Designing a nanobody against an acyl-CoA thioesterase

The target is an acyl-CoA thioesterase from Actinomycetota: MTTFVHRLRVRYSECDQQGVVFNGQYLFFYDVAFTELFRDRIGPYPEIVERGYDLVVAEARLRFVEGARFDEELDIEVPVEHLGTTSMIVRPVFRVGERLIADGEVRHVFVDPKTLTKTPMPDDFREALSR

The starting nanobody binder, numbered sequentially along its chain: EVQLVESGGGLVQPGGSLTLSCAASGFTVSTAGMAWYRQAPGKKRELVAGVGFTGILVYMDSVKGRFTISRDNAKNSVYLQMNSLRAEDTAVYYCAAQLADSGGFQYWGQGTLVTVSS

Predicted starting complex, target first:
């Protein structure tokens, strides 16, 4: 089993006046990487919603070590740490080459997209996300 | 066709409040990353606040506690509630959207001017 990694190049609009990525931007980077994990293992996020599933963030924490800069390639590791009945925990790690940029923990909860009430993770999602 | 139309800008006194609105068409806001950016004259455009695909909220440090981003899925709209406004908040404010399979915020509104002046 290999950890899913999403790579992106830091754009000018994502940086402050000093050319350093704005700290809150890492949550948007994570958000993209998370949906790309689903695309890789299950399918496009709109199709997941059509099947009657959505995810909401219950808790997110990020620790910032140093800022990524304009034009650097950022690798976002998206290791799934825990798969519960209705929840999953991801421990993202952000790197530029060998440099640790940030890491954290995000708890997602599966919900019915119409009612936003908790729903059990389907078995095929659990299998796909365990690989 | 994807469109984003901002409204609600205007002239306001320091310490005042203003609500910006962004009406979206051509996509559903609940399936997109949505953000407000601003650009003051002679300055680089900067992220102010955003809400990700999964509902993660993002605020620049200088607006935390003063600004609130929200989505209204029934009206397919995004709002920015701005309180305790300061002169440095003067800028053109842009609504932006990042669709699920795009490589960033690719869709932008025309902008709405907010002027904070005594």
């Amino acid at each position: 089993m290999t950890t899913f990694v999403h790579r992106l190049r830091v754009r000018y609009s994502e940086c402050d006046q000093q050319g350093v990525v704005f700290n809150g931007q890492y949550l948007f980077f994570y958000d993209v990487a998370f949906t790309e994990l689903f695309r890789d293992r299950i399918g496009p996020y709109p199709e997941i919603v059509e099947r009657g599933y959505d995810l909401v963030v219950a808790e997110a924490r990020l620790r910032f070590v140093e800022g990524a800069r304009f034009d650097e390639e950022l690798d976002i590791e998206v290791p799934v740490e825990h798969l519960g009945t209705t929840s999953m925990i991801v421990r993202p790690v952000f790197r530029v080459g060998e440099r640790l940029i940030a890491d954290g923990e995000v708890r997602h909860v599966f919900v019915d997209p119409k009612t936003l009430t908790k729903t059990p993770m389907p078995d095929d999602f659990r299998e796909a996300l365990s690989r | 066709e994807v469109q984003l139309v901002e409204s609600g800008g205007g002239l306001v006194q320091p310490g005042g409040s203003l609500t910006l609105s962004c009406a979206a068409s051509g996509f559903t806001v609940s399936t997109a990353g949505m953000a407000w950016y601003r650009q003051a004259p002679g300055k680089k455009r900067e992220l102010v606040a955003g809400v990700g695909f999964t509902g993660i909220l993002v605020y620049m440090d200088s607006v935390k506690g003063r600004f609130t981003i929200s989505r209204d899925n029934a009206k397919n709209s995004v709002y920015l509630q701005m309180n305790s406004l300061r002169a440095e908040d003067t800028a053109v404010y842009y609504c932006a959207a990042q669709l699920a399979d795009s490589g960033g915020f690719q869709y932008w509104g025309q902008g709405t001017l907010v002027t904070v002046s005594s």

All structures and binding effects here come from computation, not from measurement.

1. Would F to M at position 105 of the binder be a gain or a loss for binding? Neither, by prediction. In CDR3, F105 packs against target F28, and methionine keeps that contact, so an aromatic ring seems dispensable here. The template, meaning the best design so far, remains the starting nanobody.

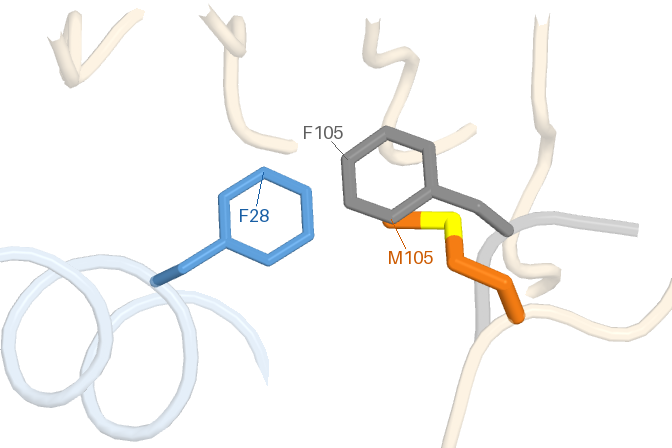
F to M at position 105, with the old side chain in gray, the new one in orange and target F28 in blue. Dashes in these pictures mark polar contacts in a single prediction; a bond that most other predictions lack is treated as absent in the text.

2. How would binding shift if the binder took on G to W at position 50? It would likely weaken. G50 in CDR2 only grazes target F28, and the tryptophan variant cannot be placed reliably on the target. There may be too little room for its large rings. The template keeps glycine.

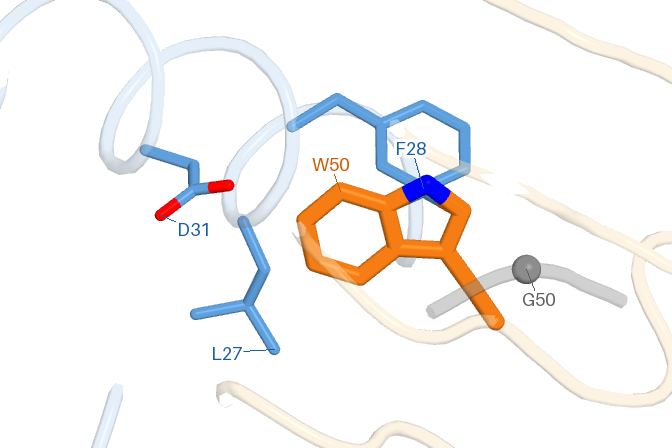
G to W at position 50, with target L27, F28 and D31.

3. Is G to A at position 52 bad news for binding? Yes, the prediction is unfavorable. G52, also in CDR2, lightly touches target F28 and D31, and with alanine the binding arrangement becomes uncertain. Even a methyl group may crowd this spot, or the loop may need glycine's backbone freedom. G52 stays.

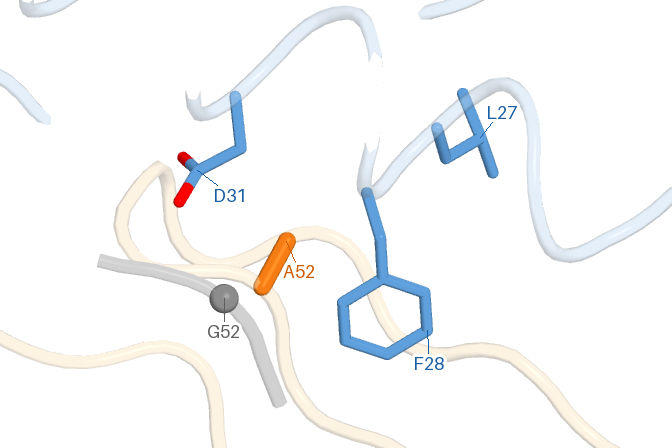
G to A at position 52, with target L27, F28 and D31.

4. In which direction does I to T at position 56 shift affinity? Downward; it likely drops. I56 in CDR2 rests against target L27 and V57, while the variant finds no dependable fit. Threonine, smaller and more polar, presumably covers this hydrophobic patch less well. The mutation is dropped.

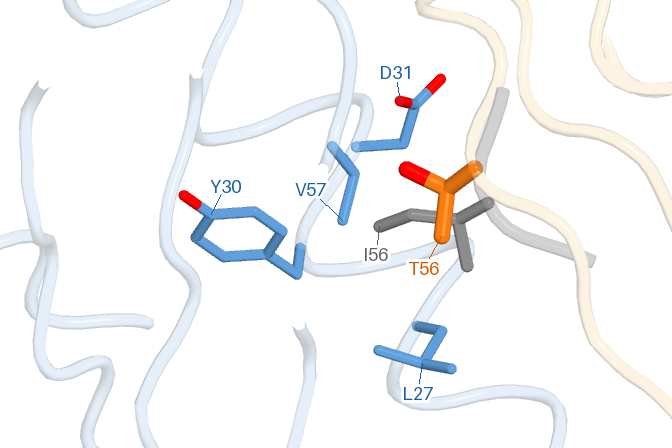
I to T at position 56, with target L27, Y30, D31 and V57.

5. Would F to Y at position 53 be a gain or a loss? Neither; predicted binding is about the same. Both CDR2 residues pack against target D31 and T35 and hydrogen-bond to D31 through the backbone. Elsewhere, binder K44 loses contact with target Y12, and binder D101 nears the similarly charged target E36, without evident net cost. The template is unchanged.

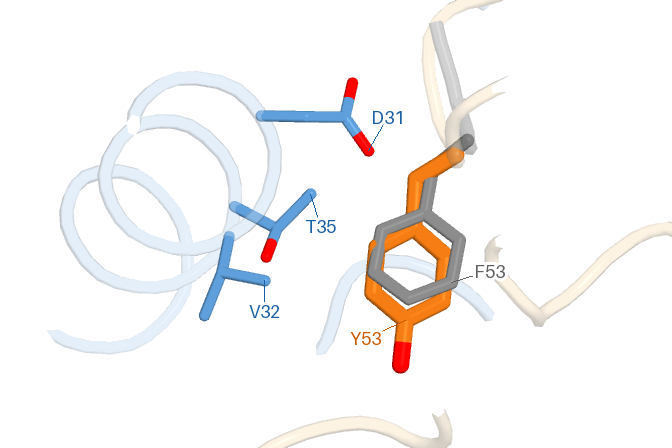
F to Y at position 53, with target D31, V32 and T35.

6. How would binding shift with Q to R at position 98? It would probably strengthen. Q98 in CDR3 merely brushes target F28 and V32, whereas arginine forms a salt bridge with target D31 and packs against V32. Its length and positive charge appear well suited to this acidic spot on the helix. R98 joins the template.

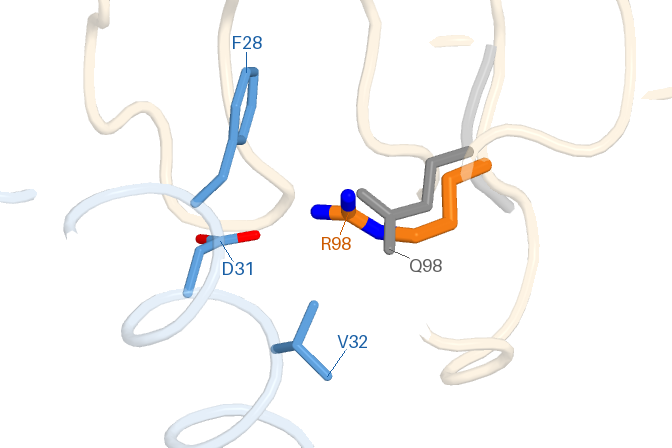
Q to R at position 98, with target F28, D31 and V32.

7. May I ask whether V to Y at position 58 is bad news? Yes, predicted binding is far worse. V58 in CDR2 nestles against target G24, L27 and F28, and tyrosine yields no trustworthy model of the complex. Its ring is probably too large to sit so close to the helix. V58 stays.

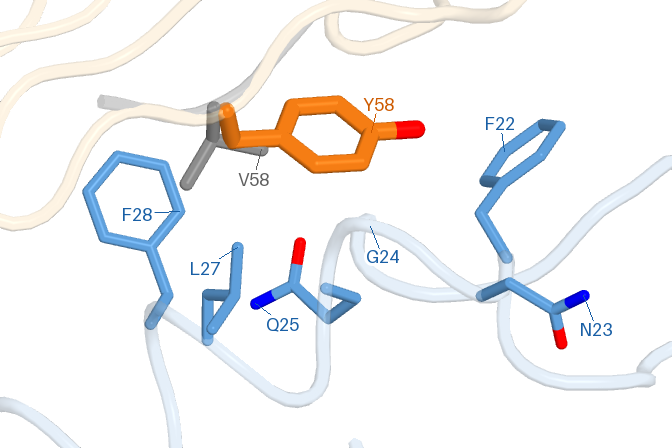
V to Y at position 58, with the variant laid onto the template's pose near target G24, L27 and F28.

8. Which way does V to F at position 58 move affinity? Sharply downward, by prediction. Valine's fit against target G24, L27 and F28 again gives way to an uncertain placement. Since phenylalanine lacks tyrosine's hydroxyl, bulk is the likelier problem in both steps. The template keeps valine.

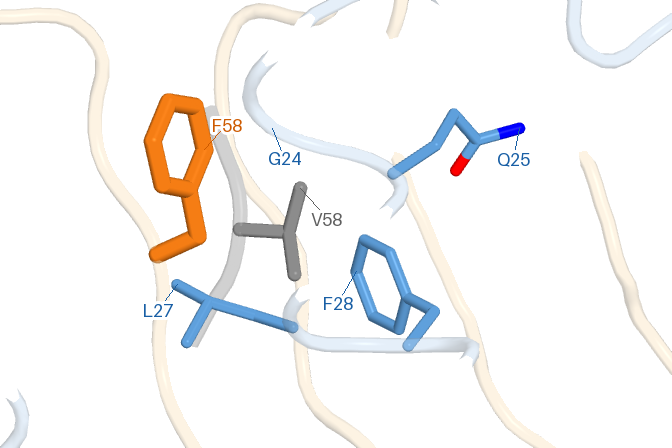
V to F at position 58, with target G24, Q25, L27 and F28.

9. Would T to S at position 31 be a gain or a loss? Neither one, as computed. Binder T31 in CDR1 packs against target P46, while serine makes no lasting contact. Binder F53 also stops packing against target D31, so both contacts seem to count for little. The template retains threonine.

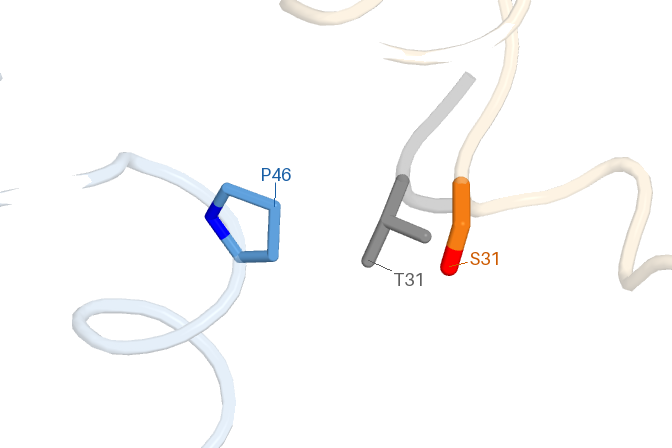
T to S at position 31, with target P46.

10. How would binding respond to G to W at position 103? It would likely weaken. In the current template, G103 in CDR3 just skims target R11 and E14. Tryptophan packs against target L8 and R11, and binder K44 adds packing with target D16. These added contacts do not explain the decline. The mutation is set aside.

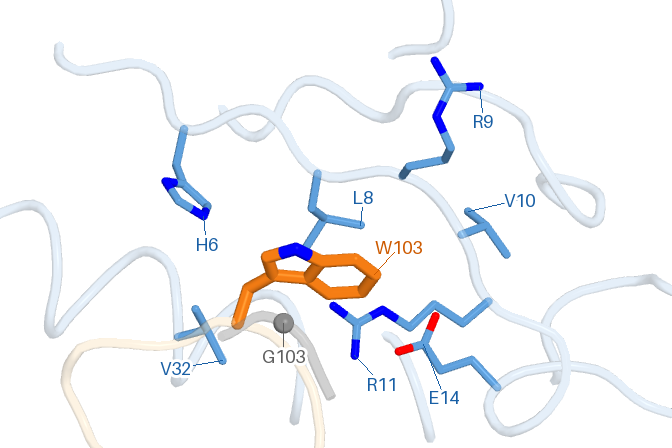
G to W at position 103, with target residues including L8, R11 and E14.

11. Is D to R at position 101 bad news for binding? Yes, very bad news in the prediction. D101 in CDR3 lies near target E36, so reversing its charge might seem helpful, yet the variant has no reliable placement. Repulsion from target R39 is one possibility, but the contacts leave the cause open. D101 stays.

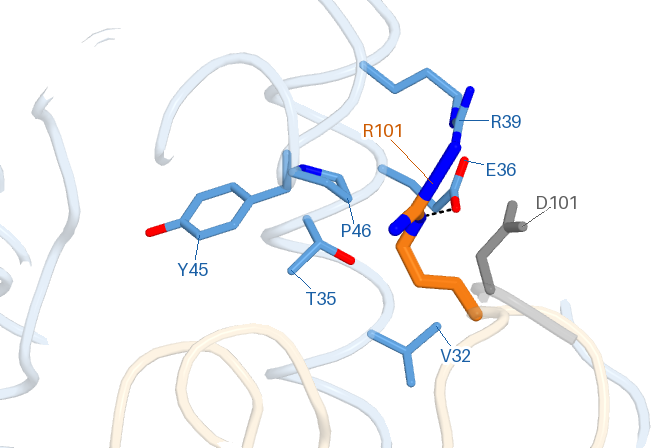
D to R at position 101, with target residues including T35, E36 and R39.

12. In which direction does G to D at position 52 shift affinity? Downward; a large drop is expected. Glycine's faint contact with target F28 and D31 gives way to an unresolved complex. As with alanine, any side chain may be unwelcome, and a negative charge beside target D31 plausibly adds repulsion. The template keeps G52.

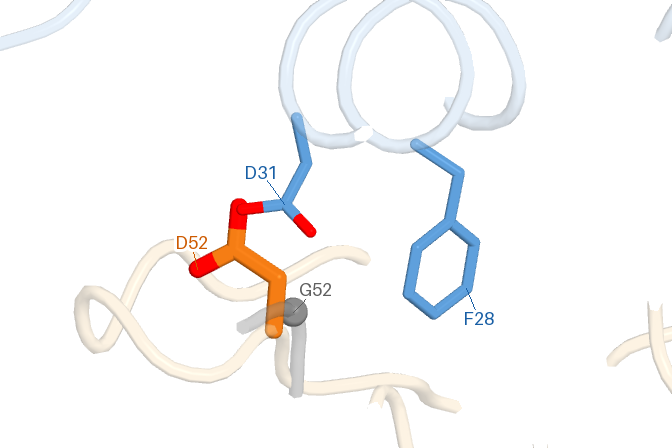
G to D at position 52, with the variant laid onto the template's pose beside target F28 and D31.

13. Would A to S at position 35 be a gain or a loss? A large predicted loss. A35 in CDR1 packs against target F28, but serine holds no steady contact and the binder shifts. Binder T31 leaves target P46 and binder K44 leaves target Y12, while new packing by binder L47, T54 and I56 does not compensate. A polar hydroxyl may sit poorly beside the F28 ring. Alanine remains.

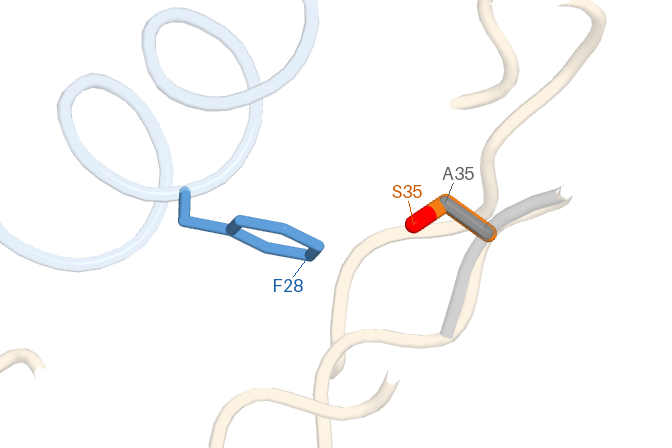
A to S at position 35, with the old binder laid onto the new pose beside target F28.

14. How would binding shift if the binder took on Q to D at position 106? It would probably strengthen. Q106 in CDR3 has no consistent partner, whereas aspartate forms a salt bridge with R11 on a target loop. That charge pairing is the likely benefit, though binder K44 also gains packing against target D16. D106 joins R98 in the template.

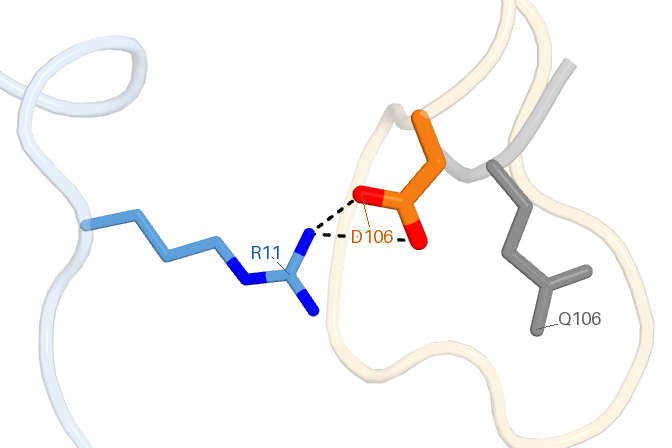
Q to D at position 106, with target R11.

15. May I ask whether F to L at position 53 is bad news? No, predicted binding is far better. Leucine preserves the backbone hydrogen bond to target D31 and the packing against T35, but trades packing against D31 for target Y45. Binder T54 loses a backbone hydrogen bond with target V57. Since tyrosine made little difference earlier, a smaller, branched side chain seems to fit better than either ring. L53 enters the template.

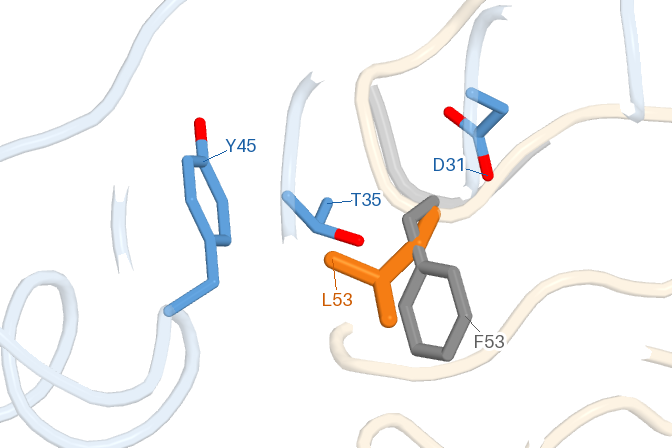
F to L at position 53, with target D31, T35 and Y45.

16. Which way does G to P at position 104 move affinity? Downward; it likely falls steeply. G104 in CDR3 has only a glancing contact with target R11, and proline has no stable one. Binder D106 loses its salt bridge to R11, although binder D101 gains one with target R39. Proline's rigid backbone may reshape the loop and draw D106 away. Glycine is retained.

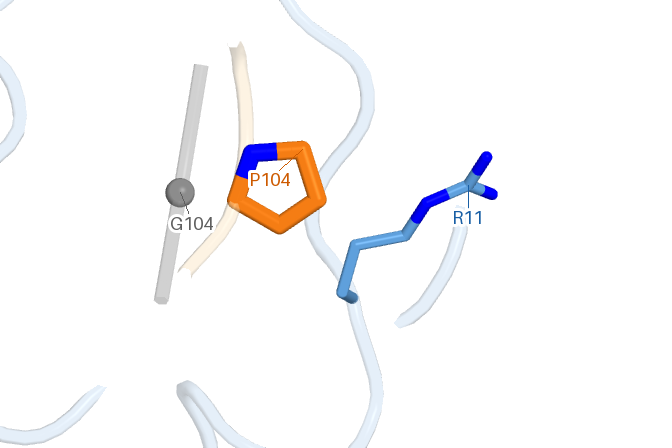
G to P at position 104, with target R11.

The best design overall carries F to L at position 53, Q to R at position 98 and Q to D at position 106. Its interface is confidently modelled, and it is predicted to bind far better than the starting nanobody.

Its sequence is: EVQLVESGGGLVQPGGSLTLSCAASGFTVSTAGMAWYRQAPGKKRELVAGVGLTGILVYMDSVKGRFTISRDNAKNSVYLQMNSLRAEDTAVYYCAARLADSGGFDYWGQGTLVTVSS

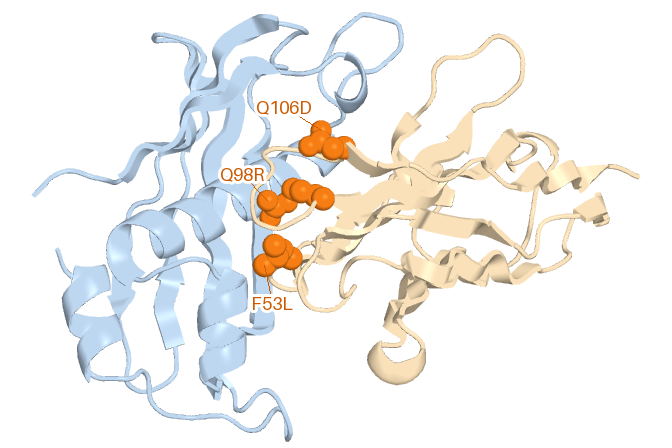
The whole final complex, with the target in pale blue, the binder in pale orange and the side chains that differ from the start as orange spheres.

What does this target want from a binder? The predictions favor close-fitting hydrophobic side chains along the helix carrying target F28. Binder A35, L47, V58 and F105 gather around that ring, with methionine tolerated at 105. Binder I56 covers target L27, Y30 and V57, while leucine at 53 reaches target T35 and Y45.

They also favor complementary charges, with binder R98 facing target D31 and binder D106 facing target R11. Hydrogen bonds join binder L53 and T54 to target D31, binder A100 to target R39, and framework K44 to the backbone of target Y12 and C15, although no step tests positions 44, 54 or 100.

In the binder, the predictions argue against aromatic bulk at 50, 58 and 103, small polar replacements at 35 and 56, arginine at 101, proline at 104, and giving up glycine at 52, especially for a negative charge.